A nanobody against phycobilisome degradation protein NblA

The target was NblA, a small protein from cyanobacteria (Cyanophyceae) involved in the breakdown of their light-harvesting phycobilisomes. The site was a largely helical surface on which methionine, leucine and phenylalanine side chains formed a hydrophobic patch, bordered by arginines, polar amides and a short loop.

Target sequence: MMTPQVSAPQLSIEQIVLEIFSTRRITRTDRRRLMSMLLAKDFLSSEEQNSINRMFESLRQGAIRVVD

Starting nanobody: QVQLQESGGGTVQPGGSLKLSCSAAPELAPKGYLWGWFRQAPGQEREFVAGILLPLDSTYYADSVKGRFTISRDNAMNAVYLQMNSVKAEDTAVYYCAARRLIVSPSDPNLGFYWGQGTQVTVSS

Computed backbone of the complex, before any changes:
Amino acid sequence: MMTPQVSAPQLSIEQIVLEIFSTRRITRTDRRRLMSMLLAKDFLSSEEQNSINRMFESLRQGAIRVVD
Amino acid sequence: QVQLQESGGGTVQPGGSLKLSCSAAPELAPKGYLWGWFRQAPGQEREFVAGILLPLDSTYYADSVKGRFTISRDNAMNAVYLQMNSVKAEDTAVYYCAARRLIVSPSDPNLGFYWGQGTQVTVSS
């Protein structure tokens, strides 16, 4: 783990997707965070696109599910 | 190559209602898309209004429109709508539909939003 930062940005798209995979659930908070980040970005990196692709494929396969 | 067509703009009285529509060619069919409505008033920066994340149907609204506007989509996910209720003078703007693919191939990566031409909404007493 990197040294903690008081004012650093807290999450990336990759980190949110990793949390979703660890819990196997997409919560309302996760969806809100993803929406906010996706709306703010002019472009998505290859890594961001890959993370999002993996999330949607896992949802399609039933490996993760939407909750609330 | 993606073409978005907005419709439904016009003049409405304060407190009234208006429904905007945005449709796209079938190649935007529902796999993983962020669709959104944005607006720009004269002399202002373009601002986010409402978005929907397909196919999850997760919605998100700017604070200024919560409880008054509703984003939705058709069953085929080839169109999205913005139901504008209880409109106010400050809602006067050009409204833009936008869409961003979220499931792409390595040979066709998502580089940003596709934008419509905009439709004018004017709230006048």

All structures and outcomes described here were computed from predicted interfaces, and none was measured. Residues are numbered sequentially along each chain, without an antibody numbering scheme.

In the starting model, the binder's L34 in CDR1, F48 in the framework, and L53 and Y60 in CDR2 covered the patch around target M35 and L39. Binder P55 and L56 in CDR2 joined L102 and I103 in CDR3 around target F56. Hydrogen bonds ran from binder S58 to target R31, from binder R100 to the target's backbone, and from the CDR3 backbone to target Q49 and N53. Each trial was made on the running best and compared with it.

The first trial, R100W in CDR3, scored far below the starting design. The arginine had donated hydrogen bonds to the backbone of target L38, K41 and D42, where a helix gives way to a loop. Tryptophan cannot reproduce the spread of donors on a guanidinium group, which may explain the loss, although the variant could not be placed reliably on the target.

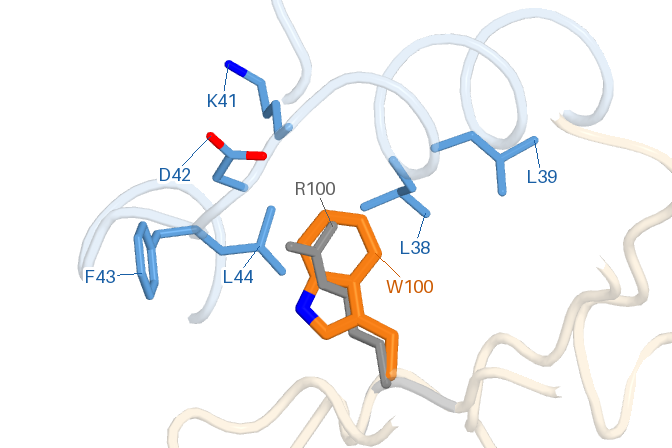
R100W is laid onto the earlier pose near target L38, K41 and D42, with the old side chain gray, the new one orange and target residues blue. Each close-up shows one of several predicted models, with close polar atoms joined by dashes; the text counts only contacts that most of the models share.

The CDR2 mutation L56Q was strongly disfavored by the calculation. Leucine had rested against target R31, F56 and L59, and with glutamine no dependable arrangement of the complex emerged. A polar amide was probably a poor substitute among these largely nonpolar contacts.

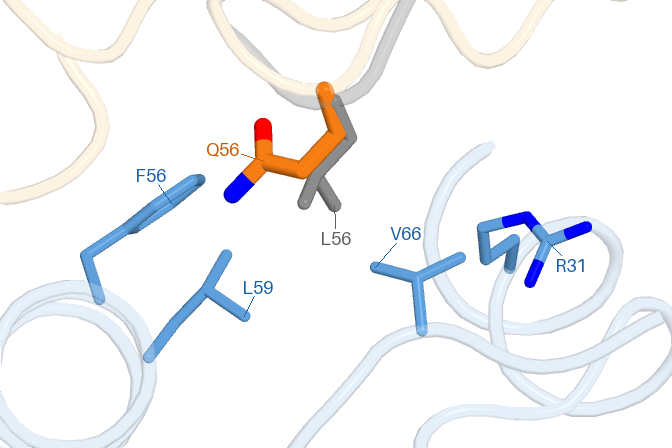
L56Q is overlaid on the earlier pose beside target R31, F56, L59 and V66.

G112S, in CDR3, scored below the running best. The glycine had only grazed target D42, and the serine variant's position was uncertain, so the contacts did not explain the result. The loop may have needed a backbone conformation that glycine adopts more easily.

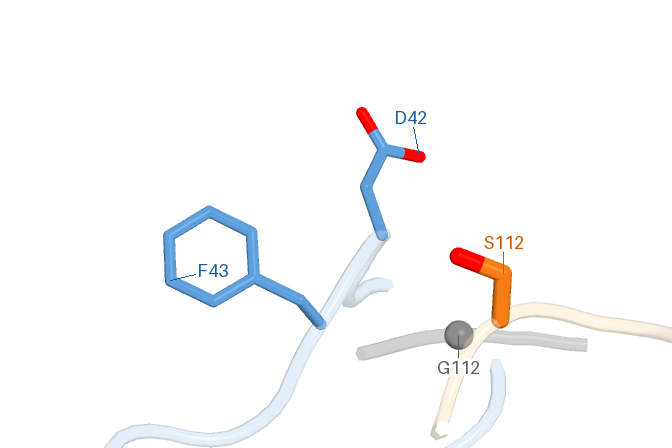
G112S is shown with target D42 and F43.

The next trial combined G51R and S58E in CDR2, and the pair scored above the starting design, becoming the running best. Glycine 51 had scarcely reached target M35, whereas arginine lay against both M35 and L39, presumably using the hydrocarbon part of its long side chain. At binder position 58, serine's hydrogen bond to target R31 gave way to salt bridges with R28, R31 and R32, along with packing against R31, R32 and M35. A carboxylate is a natural partner for such a basic cluster.

The binder also shifted. Its L53 gained contact with target L38, while its L34, F48 and Y60 lost contact with target L38, L39 and M35, respectively. Added packing and charge pairing were both plausible sources of the gain, but neither mutation was made alone, and both were carried forward.

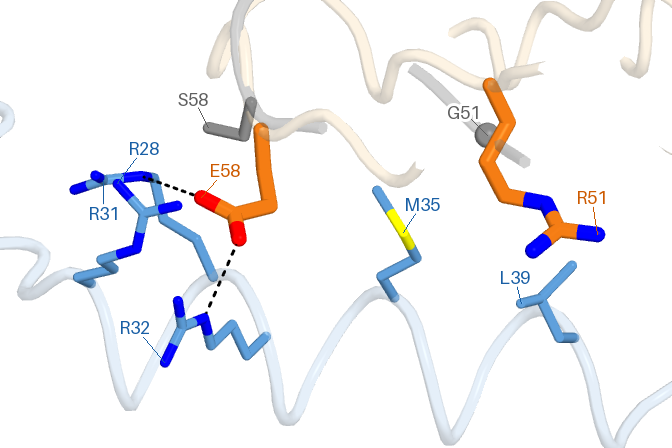
G51R and S58E appear with target R28, R31, R32, M35 and L39.

With E58L, the design scored far below the new running best. Leucine removed the charge that had paired with target R28, R31 and R32, and the prediction no longer settled on a clear binding mode. This suggested that nonpolar bulk could not stand in for glutamate's salt bridges.

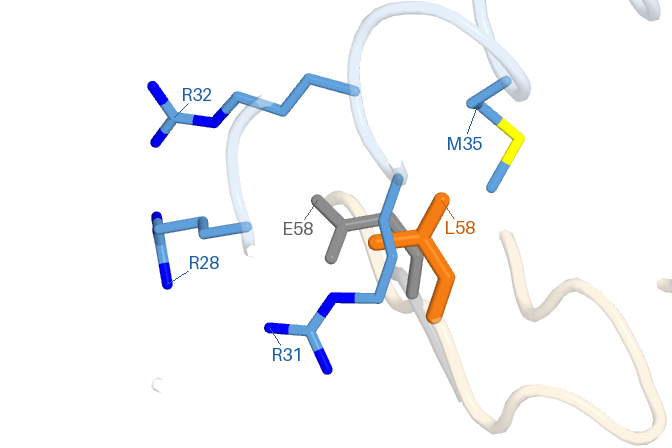
E58L is shown beside target R28, R31, R32 and M35.

L53W in CDR2 and R100L in CDR3 were together heavily disfavored. Binder L53 had touched target M35 and L38, while R100 had hydrogen-bonded to the target's backbone. The new contacts could not be trusted. Crowding by tryptophan or the loss of arginine's donors could each have been responsible.

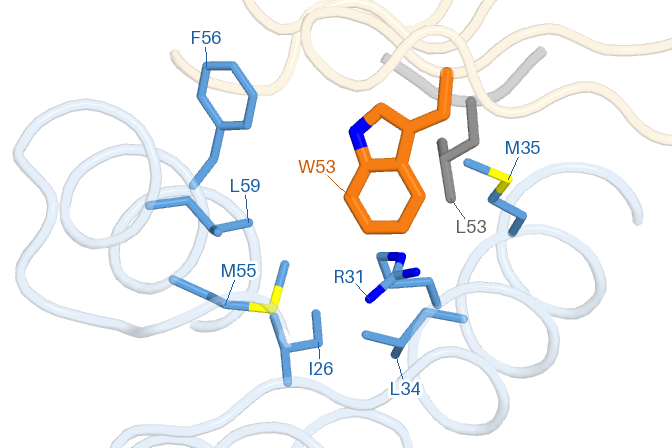
L53W is drawn among target residues including R31, L34, M35 and F56.

The single mutation L53M also scored far below the running best. Methionine kept the hydrophobic character of the leucine that had met target M35 and L38, yet the complex became poorly defined. Leucine's compact, branched shape may therefore have mattered as well as its lack of polarity.

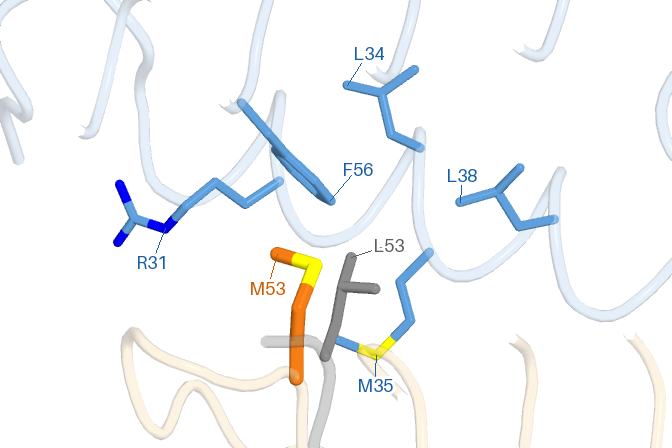
L53M appears with target R31, L34, M35, L38 and F56.

Pairing L53F with the CDR3 mutation F113L gave a design that the calculation strongly disfavored. Binder F113 had made only glancing contact with target D42, whereas L53 sat on the hydrophobic patch. No reliable geometry was obtained. A poor fit of the ring at position 53 would agree with the tryptophan and methionine variants, but an effect of F113L could not be excluded.

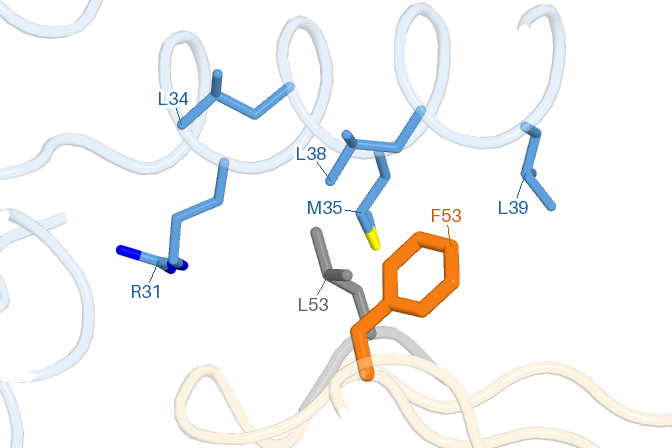
L53F is shown with target R31, L34, M35, L38 and L39.

L102P, in CDR3, fell far below the running best. The leucine had leaned on target F56, and the proline variant had no convincing placement. Proline shortens the side chain's reach and restricts the backbone, so it may have disturbed both this contact and the neighboring stretch of CDR3.

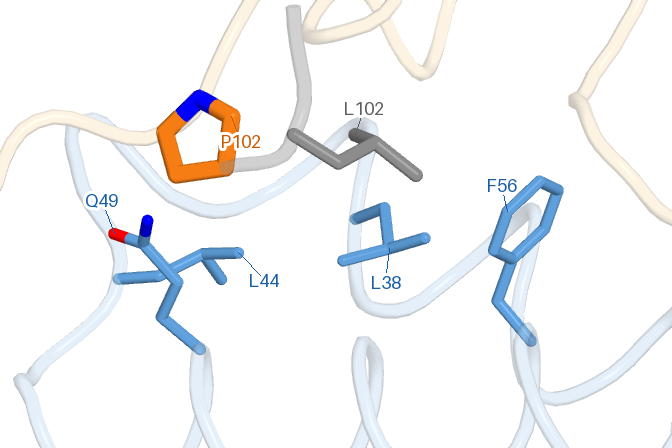
L102P is drawn with target L38, L44, Q49 and F56.

Two CDR2 mutations, P55I and E58I, were strongly disfavored in combination. The proline had contacted target F56 and the glutamate had paired with the target's arginine cluster, but where the isoleucines lay was unclear. Since E58L had already fared badly, loss of the charge could have sufficed, and the trial said little about position 55.

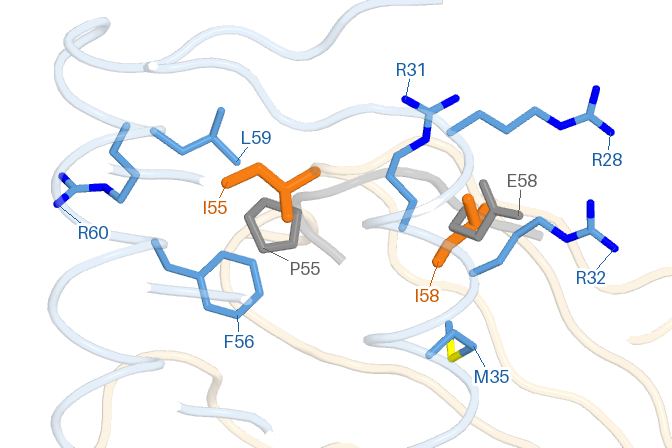
P55I and E58I appear with target residues including R28, R31, R32, F56 and R60.

R100M scored far below the running best. Methionine is long and flexible like arginine, but its side chain cannot donate hydrogen bonds to the backbone of target L38, K41 and D42. Although the variant's orientation was unresolved, the result suggested that length alone was insufficient here.

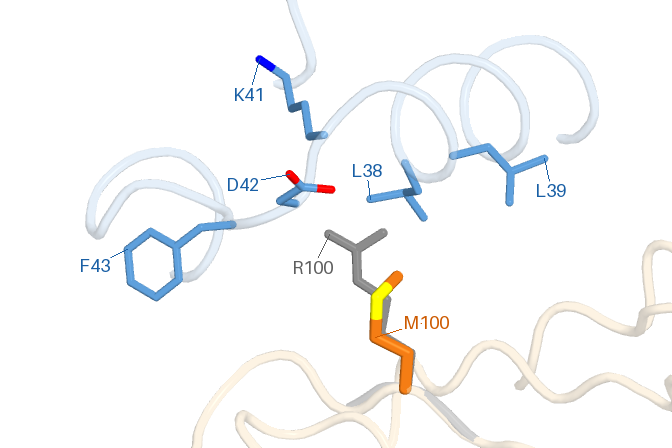
R100M is superimposed on the earlier pose near target L38, K41 and D42.

When I52A in CDR2 was combined with R100Q, the calculation disfavored the result by a wide margin. Binder I52 had only brushed target M35, though it may have supported its own loop. Glutamine can donate hydrogen bonds, but it is neutral and shorter than arginine and might not have reached the same backbone groups. With no trustworthy model and two simultaneous changes, the cause remained open.

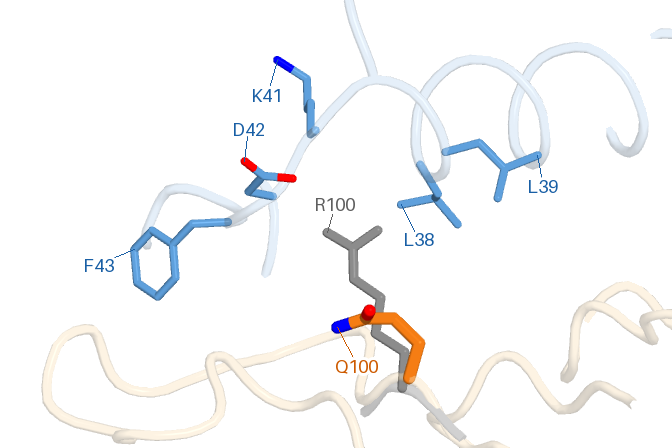
R100Q is laid onto the earlier pose beside target L38, L39, K41, D42 and F43.

E58S together with V104R in CDR3 scored far below the running best. The first mutation restored the original serine and gave up the salt bridges to the target's arginines. The second replaced a valine whose backbone had hydrogen-bonded to target Q49. This variant could not be positioned with confidence. Serine had been accommodated in the starting design, so the bulky new arginine, or the presence of binder R51, may also have contributed.

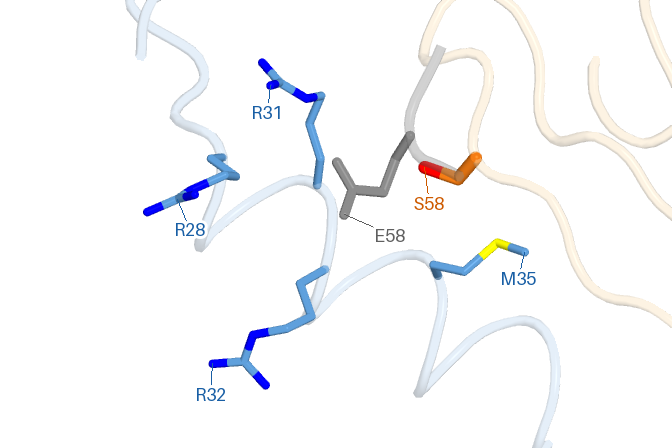
E58S is shown with target R28, R31, R32 and M35.

The related pair E58L and V104R was likewise heavily disfavored, and its interface was ill defined. It again removed the carboxylate facing the target's basic cluster and altered the residue beside target Q49. Because E58L alone had caused a large drop, the separate effect of V104R stayed unknown.

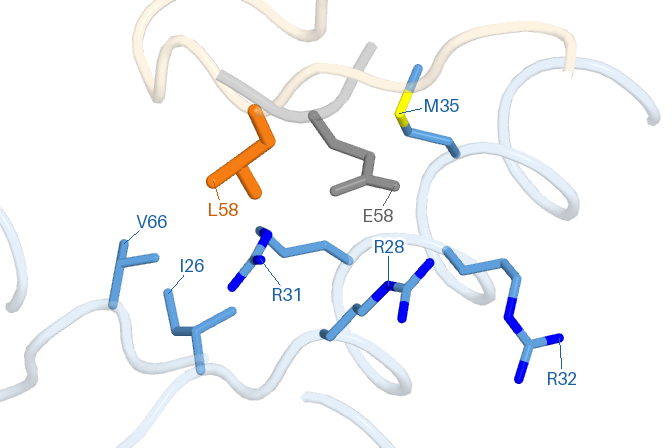
E58L is drawn with target I26, R28, R31, R32, M35 and V66.

The mutation L54P put the design far below the running best. This CDR2 leucine had been only marginally in contact with target F56, and the variant gave no dependable contacts to compare. Proline may have acted indirectly by distorting the loop that presented binder L53, P55 and L56.

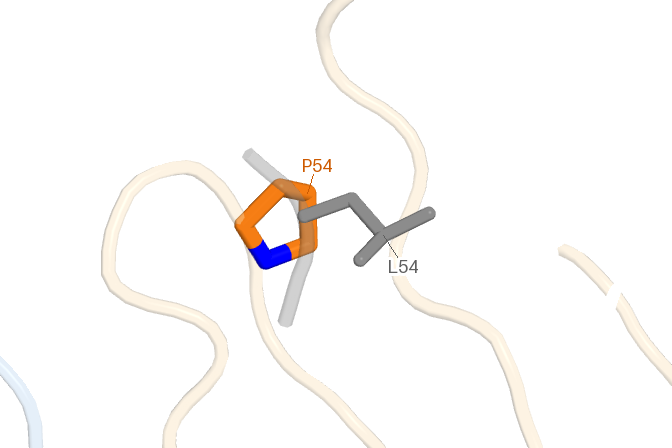
L54P is overlaid on the earlier pose, with no target residue close enough to be drawn.

K31V, in CDR1, was strongly disfavored by the calculation. The lysine had made no persistent contact with the target, yet with valine the binding mode became uncertain. The contacts offered no explanation.

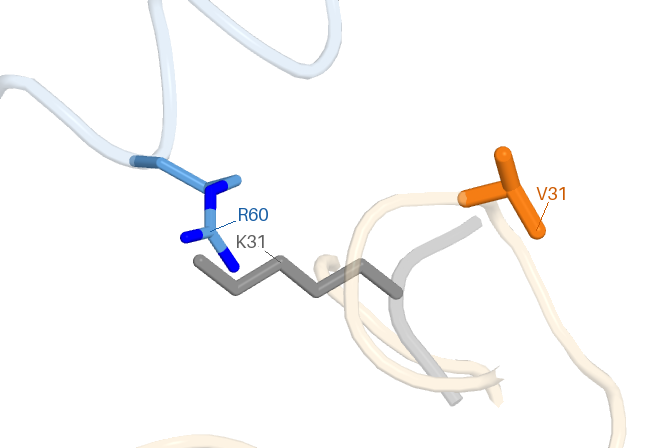
K31V appears with target R60.

P55L, in CDR2, scored far above the running best and was carried forward. Proline had lain against target F56, whereas leucine reached L59 and R60 as the binder shifted. Its neighbor L56 left target R31 and F56 for V66, and binder L53 lost contact with target L38. Elsewhere, the binder's framework residue F38 met target L39, and binder R51 gained a hydrogen bond to the backbone of target R32.

Leucine is well suited to packing against another leucine and the hydrocarbon stem of an arginine, and removing proline may also have let CDR2 settle differently. The gain probably reflected this wider rearrangement as well as the local contact. The earlier isoleucine at this position was no fair comparison, since it had come with the loss of E58.

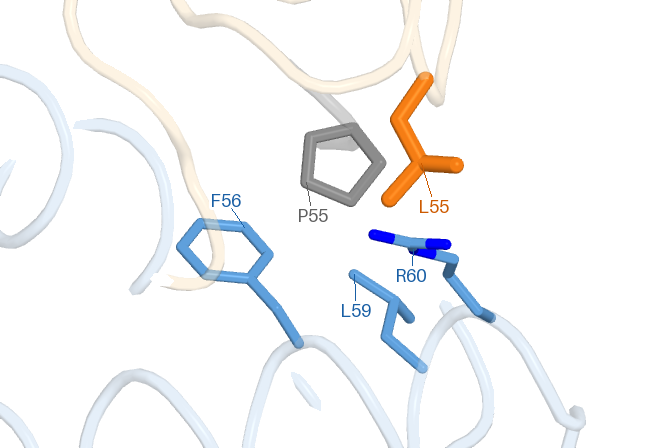
P55L is shown with target F56, L59 and R60.

G32D, in CDR1, was favored by the calculation and became the running best. Glycine had made no lasting contact with the target, while aspartate formed a salt bridge with target R60. Binder I103 also came to rest against that arginine. The mutation appeared to supply a charge partner for a side chain that binder L55 already met through nonpolar packing.

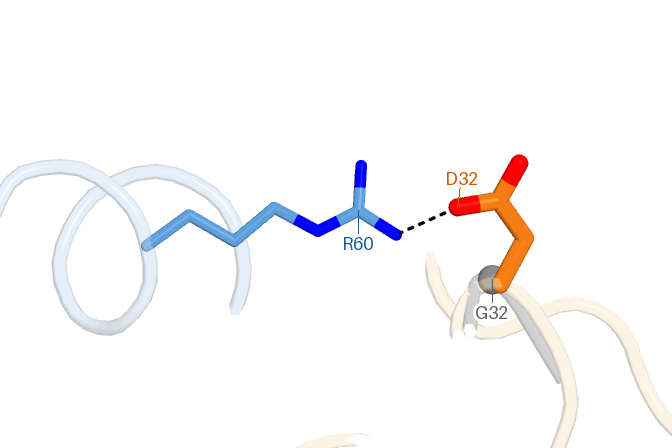
G32D is drawn with target R60.

The best design overall carried G32D, G51R, P55L and S58E. It scored far above the starting nanobody, and its interface was predicted with confidence.

Final nanobody: QVQLQESGGGTVQPGGSLKLSCSAAPELAPKDYLWGWFRQAPGQEREFVARILLLLDETYYADSVKGRFTISRDNAMNAVYLQMNSVKAEDTAVYYCAARRLIVSPSDPNLGFYWGQGTQVTVSS

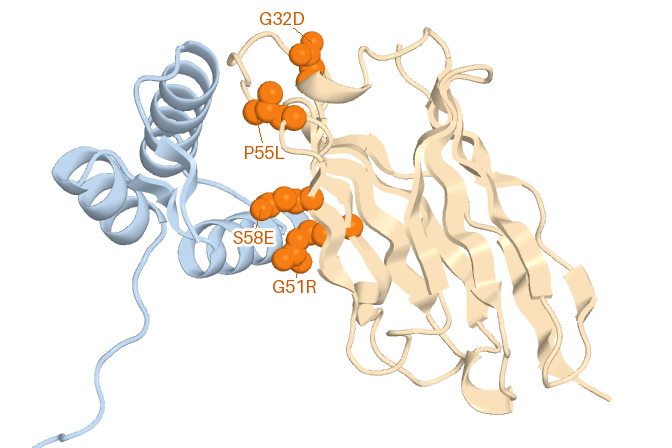
The whole final complex is shown with the target pale blue, the binder pale orange and the side chains that differ from the start as orange spheres.

Against this target, the predictions favored a binder that covered the hydrophobic center and placed acidic side chains beside the flanking arginines. In the final model, binder L34, F38, L53, F113 and the long side chain of R51 shared the surface around target M35 and L39. Binder L102 and I103 covered target F56, while leucines at binder positions 55 and 56 extended the packing to target R60 and V66. Binder E58 retained a salt bridge with target R31, and binder D32 paired with target R60. In CDR3, arginine was the preferred residue at position 100, where it finally hydrogen-bonded to target Q49 and the backbone of L38, and the backbone of binder V104 bonded to target N53.

The predictions disfavored replacing binder R100, making position 58 hydrophobic, putting a polar amide at 56, and exchanging L53 even for methionine. They also weighed against proline at 54 or 102, and preferred leucine to proline at 55. Binder K31 and G112 were better left alone than changed to valine and serine, so a residue with little or no target contact could not be assumed free to vary.